A glutamate juts from a loop just past the end of a helix, offering a negative charge beside a patch of leucines. It belongs to the target, an ArnR1-like winged helix-turn-helix domain-containing protein from Adhaeribacter, and the binder is an antibody Fv. Every structure and effect described here is a model's prediction, plausible but untested by experiment.

Target sequence: MVASKEIIPLDDVKKEMLEFCLEPHNQKTILEHIRVPVSTDNYKRYVAVLLKQRFIKSDQERNRNSIKQQYVITQKGLNYLKSIS

Starting antibody: VH: QVQLQESGPGLVKPSETLSLTCAVSGHSIVSEVLEGWIRQPPGRGLEWIGSISHTGITYTNPSLKSRATISVDTSKNQFSLKLNSVTAADTAVYYCARAAILTGAIIYWGQGTLVTVSS VL: DIQLTQSPSFLSASVGDRVTIICRASQGVDDFLAWYQQKPGKAPKLLIYAADVLKSGVPSRFSGSGSGTEFTLTISSLQPEDFATYYCQQGLDNTITFGQGTKVEIK

Folding the sequences together gives this model.
Amino acid sequence: MVASKEIIPLDDVKKEMLEFCLEPHNQKTILEHIRVPVSTDNYKRYVAVLLKQRFIKSDQERNRNSIKQQYVITQKGLNYLKSIS
Amino acid sequence: QVQLQESGPGLVKPSETLSLTCAVSGHSIVSEVLEGWIRQPPGRGLEWIGSISHTGITYTNPSLKSRATISVDTSKNQFSLKLNSVTAADTAVYYCARAAILTGAIIYWGQGTLVTVSS
Amino acid sequence: DIQLTQSPSFLSASVGDRVTIICRASQGVDDFLAWYQQKPGKAPKLLIYAADVLKSGVPSRFSGSGSGTEFTLTISSLQPEDFATYYCQQGLDNTITFGQGTKVEIK
Repeated sequence: MVASKEIIPLDDVKKEMLEFCLEPHNQKTILEHIRVPVSTDNYKRYVAVLLKQRFIKSDQERNRNSIKQQYVITQKGLNYLKSIS
Repeated sequence: QVQLQESGPGLVKPSETLSLTCAVSGHSIVSEVLEGWIRQPPGRGLEWIGSISHTGITYTNPSLKSRATISVDTSKNQFSLKLNSVTAADTAVYYCARAAILTGAIIYWGQGTLVTVSS
Repeated sequence: DIQLTQSPSFLSASVGDRVTIICRASQGVDDFLAWYQQKPGKAPKLLIYAADVLKSGVPSRFSGSGSGTEFTLTISSLQPEDFATYYCQQGLDNTITFGQGTKVEIK
């Protein structure tokens, strides 16, 4: 898919992101999976929102280096996927 | 994109050990998933052999536990199956697979490799 | 050890029919239940996970329901490309069991 200049709404990619995070992924691979440019703005727009809403969590901790931090879906995230099915 | 690829001999003699390796590409062997092996005799159903975590904890089908050994090498991004003392009943397509722990579902399958046990 | 029994083991149906496949577990598996479609010569394809979540890219005519010990896969309007064998699979407590499979043939 060609990268879009439009801002893709989170709700349009939320299922795809949460399903992808059934296994741990870092922010770069998550943003690549939904085909948006890897950037601080897109991290905030997509990944950070799901983290704040507790649909995903950090799977590793000792160090909060965001570039290597991996994220995995929570039970709340799975419950969301079930609610829209 | 995650890919799983089986490799190993396609022909094994009775009483010998079947040995397969799965290479994981596009992702690491990580927490929250289990790497595993599933087989399917020709024309028959699916049978889980066992699974292994990235820390080496194994889960094995009780019917195969005495003969099956699953191992992982995270530095090579590979996991393996050894099945001892094979007979013709072990002829099957062997799949490597990755399951998500949160759901228990297999999210990625390898292409499968046929292993024939024949004299 | 958890056993899964599918019914029916075999069915023949026409394009457009509503098809229902039942999976029964010998013990409760909560929602750790998945459904797969397998065509000859191919690896299984995940259709449904967590009992009722449709995997992205799977046609909406497929749906899953149930919890605990009884689960259903439904194809609301059977299409020619749906002839295949369908398997249920439980994954509770990091173990895996498959049902024996249901072969669906198109008349």

Numbering runs sequentially along each chain. Antibody residues are marked heavy or light, and all others are the target's. At the start, the heavy chain surrounds that glutamate, Glu23, and reaches Leu22 and Leu78, while the light chain meets Lys15, Glu19, Leu81 and Lys82. Each mutant is compared with the parent, meaning the best design so far.

Light V53Y alters a CDR-L2 valine that rests against Leu81 and Lys82. The calculation strongly disfavors it. The model finds no reliable placement for the antibody, probably because a tyrosine ring is too large for this spot against the helix.

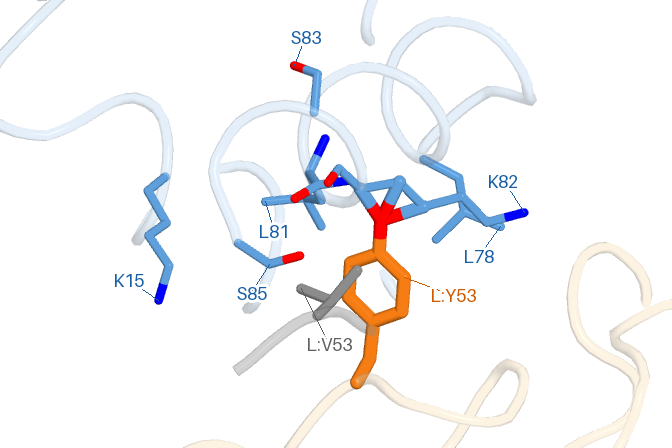
Light V53Y near target Leu81 and Lys82, with the old side chain gray, the new one orange and target residues blue. The close-ups each come from a single predicted structure, whose polar contacts are dashed; some don't hold up in repeat predictions, and the text doesn't count them.

Heavy L102Y replaces a CDR-H3 leucine that lies against Leu78. This mutant comes out behind in the prediction, and its docking is uncertain. A flat, rigid ring may fit this surface less well than a branched aliphatic side chain.

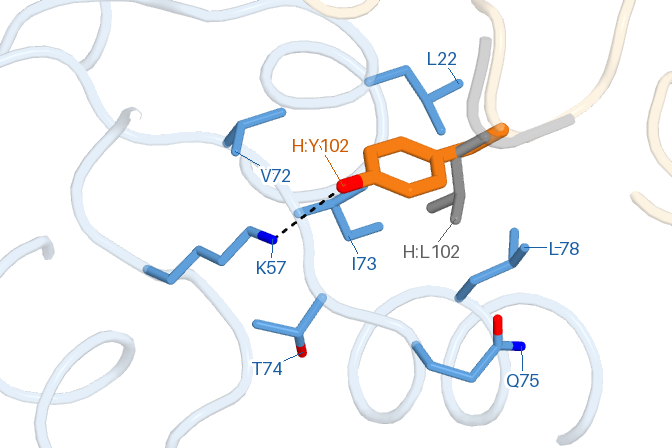
Heavy L102Y with target Ile73, Gln75 and Leu78.

In heavy Y108R, the outgoing CDR-H3 tyrosine leans on Glu23 and hydrogen-bonds to it. The predicted effect is positive, and the mutant becomes the parent. Arginine keeps the packing and forms a salt bridge with Glu23, as heavy Arg98 already does. The added charge pairing seems to outweigh a hydrogen bond lost elsewhere, between light Ser56 and Glu19.

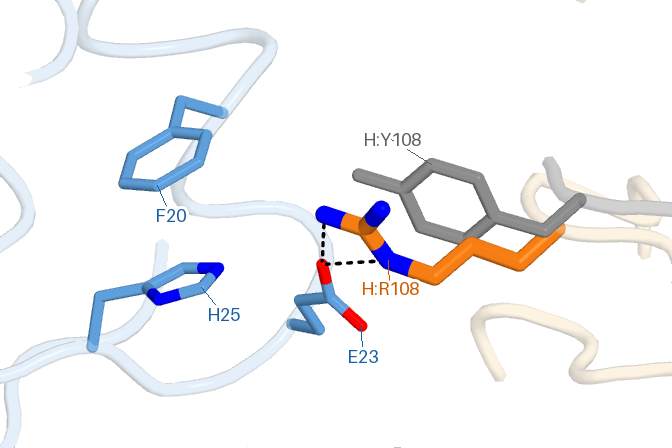
Heavy Y108R with target Phe20, Glu23 and His25.

Light K55Q changes a CDR-L2 lysine that only grazes Glu19. By the model, the mutant is much less likely to bind, and no dependable complex emerges. So faint a contact hardly explains this, though the positive charge may matter near an acidic residue.

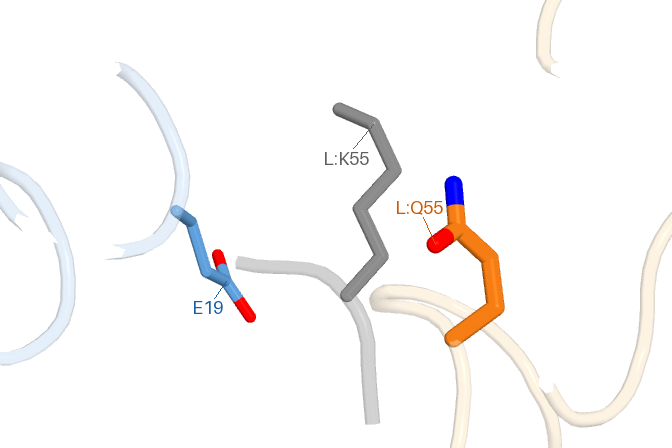
Light K55Q beside target Glu19.

Heavy Ile107, in CDR-H3, sits against Leu22 and Glu23, and I107P makes it a proline. The predicted effect is strongly negative. The antibody has no settled position, perhaps because proline restricts the loop's backbone and cannot reach as far.

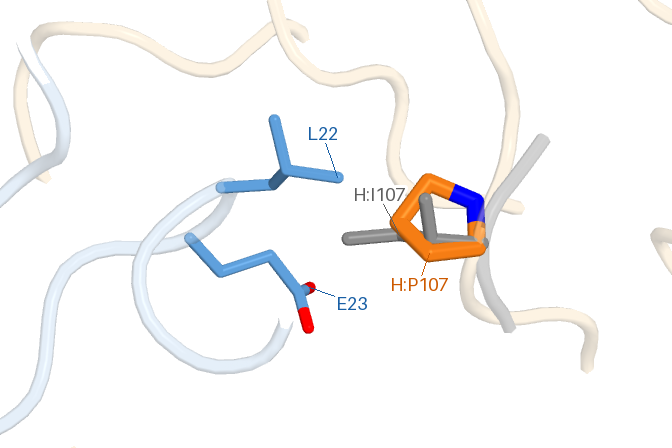
Heavy I107P with target Leu22 and Glu23.

Heavy R108E reverses the charge of the arginine paired with Glu23. It falls far behind in the prediction. No convincing arrangement is found, which fits the replacement of an attraction by repulsion between carboxylates.

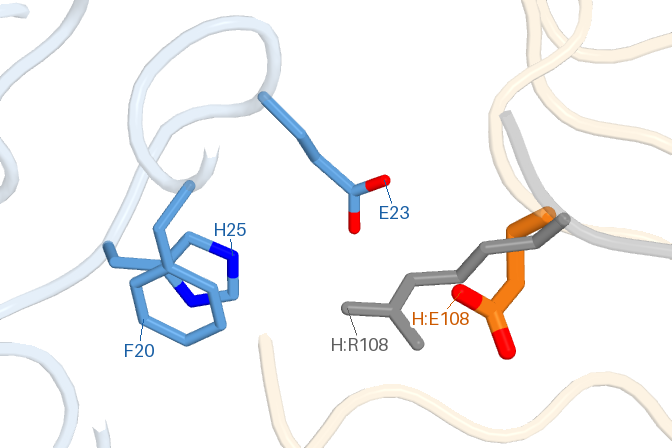
Heavy R108E with target Phe20, Glu23 and His25.

Heavy R108M swaps the same salt-bridging arginine for a long, neutral side chain. The calculation disfavors it. Methionine only brushes Glu23, suggesting that length alone cannot stand in for the positive charge.

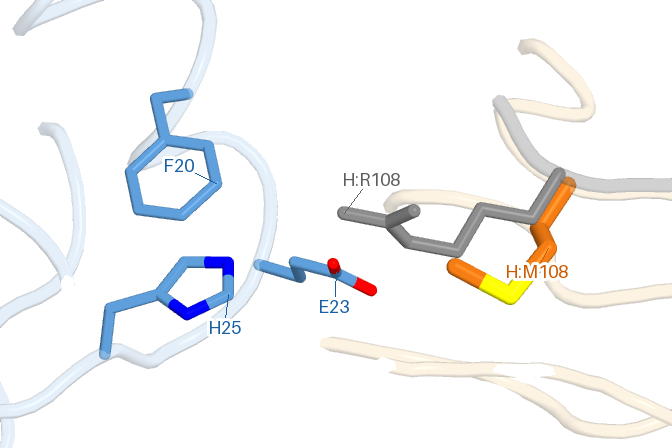
Heavy R108M with target Phe20, Glu23 and His25.

Light A50E enlarges a CDR-L2 alanine whose backbone hydrogen-bonds to Lys82. This mutant is strongly disfavored by the calculation and cannot be docked with confidence. Although glutamate might seem a natural partner for lysine, it may lack room here, and light Asp31 and Asp52 already supply negative charge.

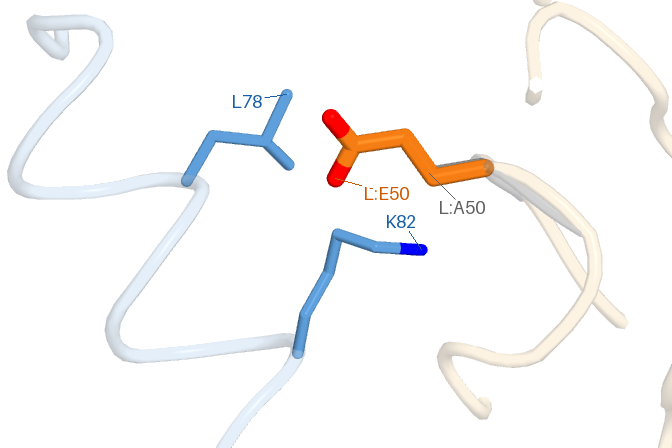
Light A50E, laid onto the parent's pose, with target Leu78 and Lys82.

Heavy L102F returns to the leucine touching Leu78. The prediction puts it far behind, again without a trustworthy pose. Since phenylalanine lacks tyrosine's hydroxyl, the ring they share is the likelier problem.

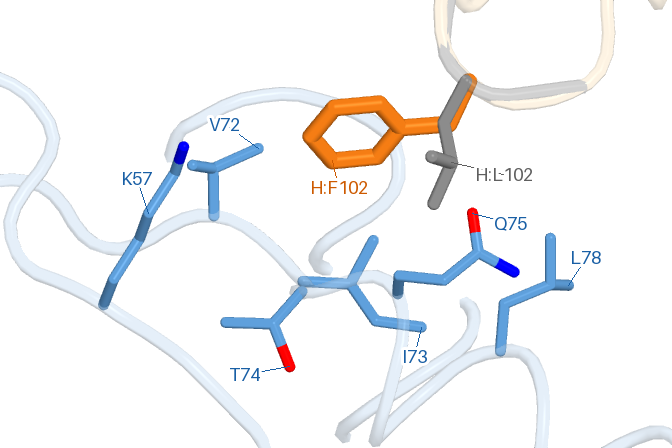
Heavy L102F, laid onto the parent's pose, with target Ile73, Gln75 and Leu78.

Heavy I107L exchanges the isoleucine against Leu22 and Glu23 for its isomer. The predicted effect is neutral, so the parent stays. Leucine touches the same residues, implying that aliphatic bulk matters more here than the exact branching.

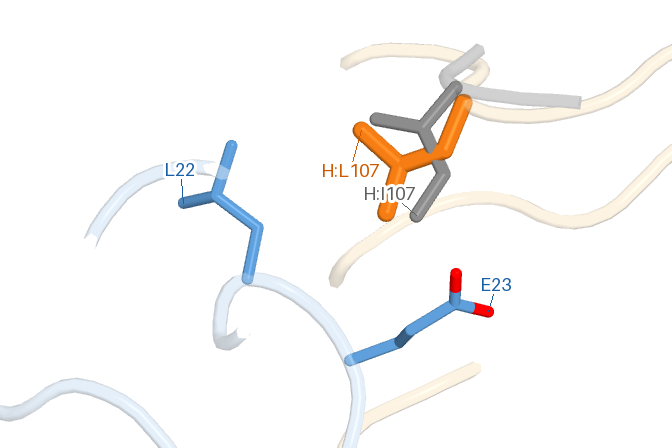
Heavy I107L with target Leu22 and Glu23.

Heavy I101K puts a charge on a CDR-H3 position where isoleucine makes no lasting contact with the target. It comes out far ahead in the prediction and is carried forward. The lysine has no steady partner either, so contacts do not explain the gain. Better solvation of the loop or longer-range electrostatics are only guesses.

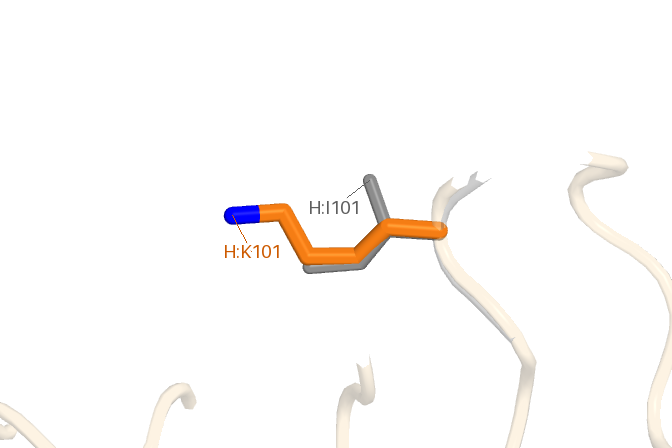
Heavy I101K, with no target residue close enough to be drawn.

Light L54M changes a CDR-L2 leucine that hydrogen-bonds to Lys15 through its backbone. The model rates this mutant less likely to bind. The bond survives, leaving the decline unexplained by contacts, though leucine may support the loop's shape better.

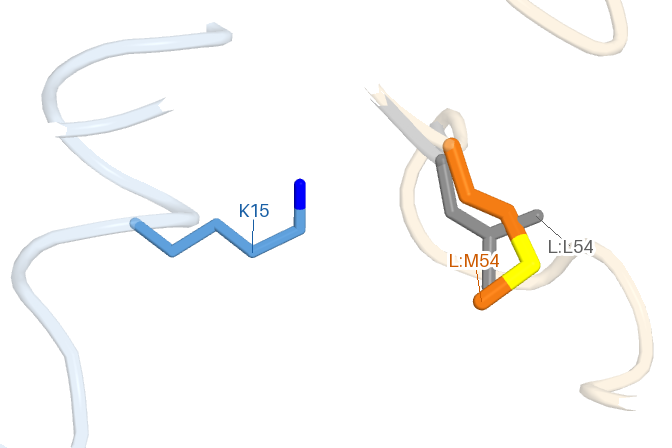
Light L54M beside target Lys15.

Light Ser56, in the current parent, hydrogen-bonds to Glu19 through both backbone and side chain, and S56G trims it to glycine. The predicted effect is negative. Only the backbone bond remains, so the missing hydroxyl, and perhaps a looser loop, probably account for the cost.

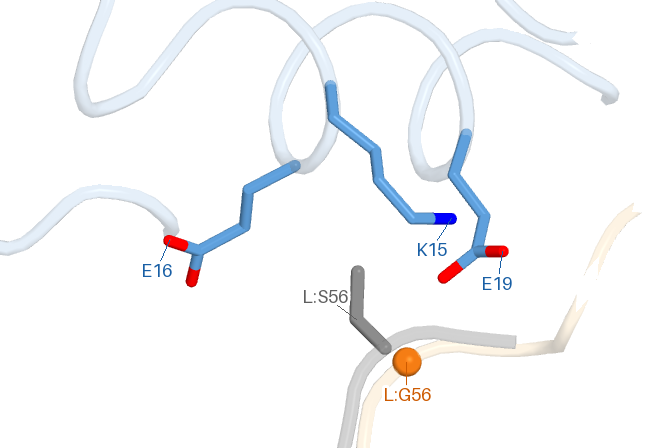
Light S56G with target Lys15, Glu16 and Glu19.

Light D52S replaces an aspartate that forms a salt bridge with Lys82 and a backbone hydrogen bond with Ser85. The calculation favors it, making it the new parent. Serine keeps the bond to Ser85 but gives up the salt bridge, while light Ala50 trades its hydrogen bond to Lys82 for packing. With light Asp31 still paired to that lysine, another carboxylate may have cost more in desolvation than it returned.

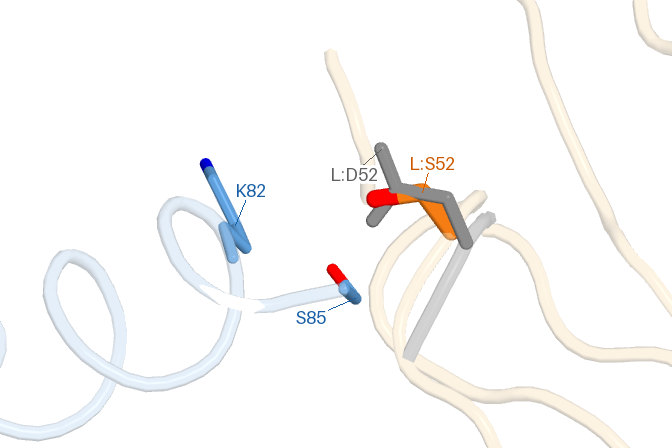
Light D52S with target Lys82 and Ser85.

Heavy T103D acidifies a CDR-H3 position where threonine nestles against Leu78. By the model, binding becomes much less likely. Aspartate merely skims Leu22 and Leu78, presumably because a carboxylate is poorly suited to their nonpolar surface.

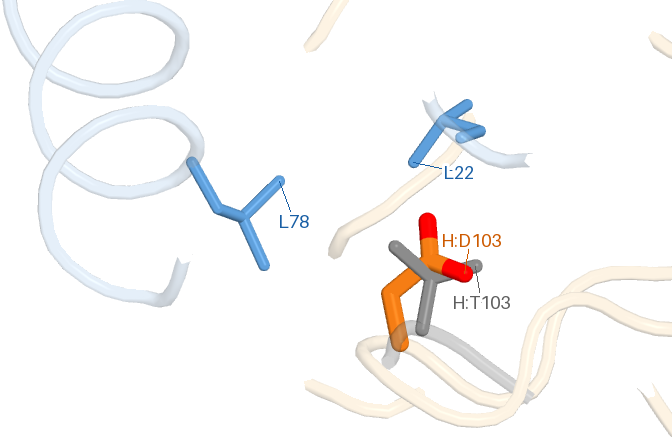
Heavy T103D with target Leu22 and Leu78.

Light V53W places tryptophan where valine meets Leu81 and Lys82. The mutant comes out far behind in the prediction, with no well-defined complex. As with tyrosine, the likely cause is too much bulk.

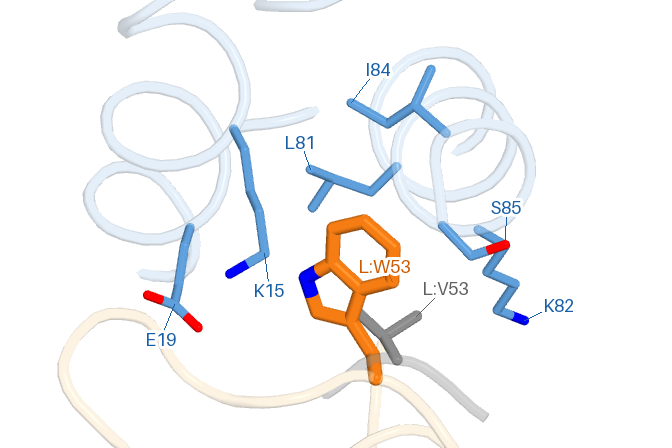
Light V53W with target Lys15, Leu81, Lys82 and Ser85.

The best design overall combines heavy Y108R/I101K with light D52S. It is far ahead of the starting antibody in the prediction, and its interface is modelled with confidence.

Final antibody: VH: QVQLQESGPGLVKPSETLSLTCAVSGHSIVSEVLEGWIRQPPGRGLEWIGSISHTGITYTNPSLKSRATISVDTSKNQFSLKLNSVTAADTAVYYCARAAKLTGAIIRWGQGTLVTVSS VL: DIQLTQSPSFLSASVGDRVTIICRASQGVDDFLAWYQQKPGKAPKLLIYAASVLKSGVPSRFSGSGSGTEFTLTISSLQPEDFATYYCQQGLDNTITFGQGTKVEIK

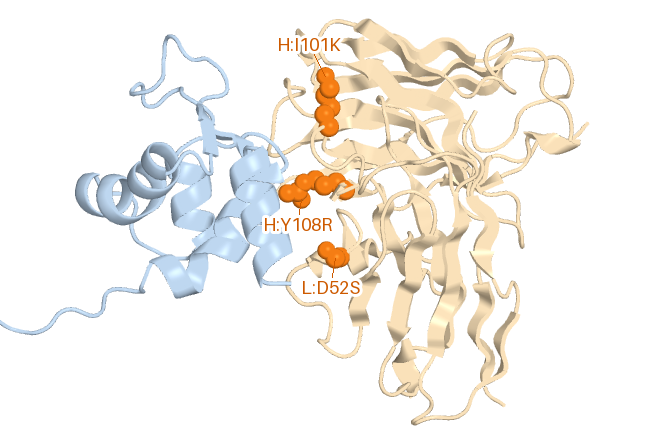
The final complex, with the target pale blue, the antibody pale orange and the side chains that differ from the start as orange spheres.

Taken together, the predictions favor positive charge around Glu23, supplied by heavy Arg98 and Arg108. At heavy 108, arginine is preferred to tyrosine or methionine, and an acid should be avoided. Near Glu19, they favor keeping light Lys55 and the hydroxyl of light Ser56. Light Tyr49 also bonds to Glu19, and heavy CDR-H1 meets Pro24, Asp59 and Val72, but these contacts are untested by mutation.

The nonpolar patch of Leu22, Leu78 and Leu81 appears to want modestly sized, uncharged partners: leucine at heavy 102, threonine at heavy 103, isoleucine or leucine at heavy 107 and valine at light 53. The model disfavors aromatic rings at heavy 102 and light 53, aspartate at heavy 103 and proline at heavy 107. Around Lys82, it prefers light Asp31 accompanied by small, neutral residues at light 50 and 52 rather than further acids. Leucine at light 54 and lysine at heavy 101 are also favored, for reasons their contacts do not reveal.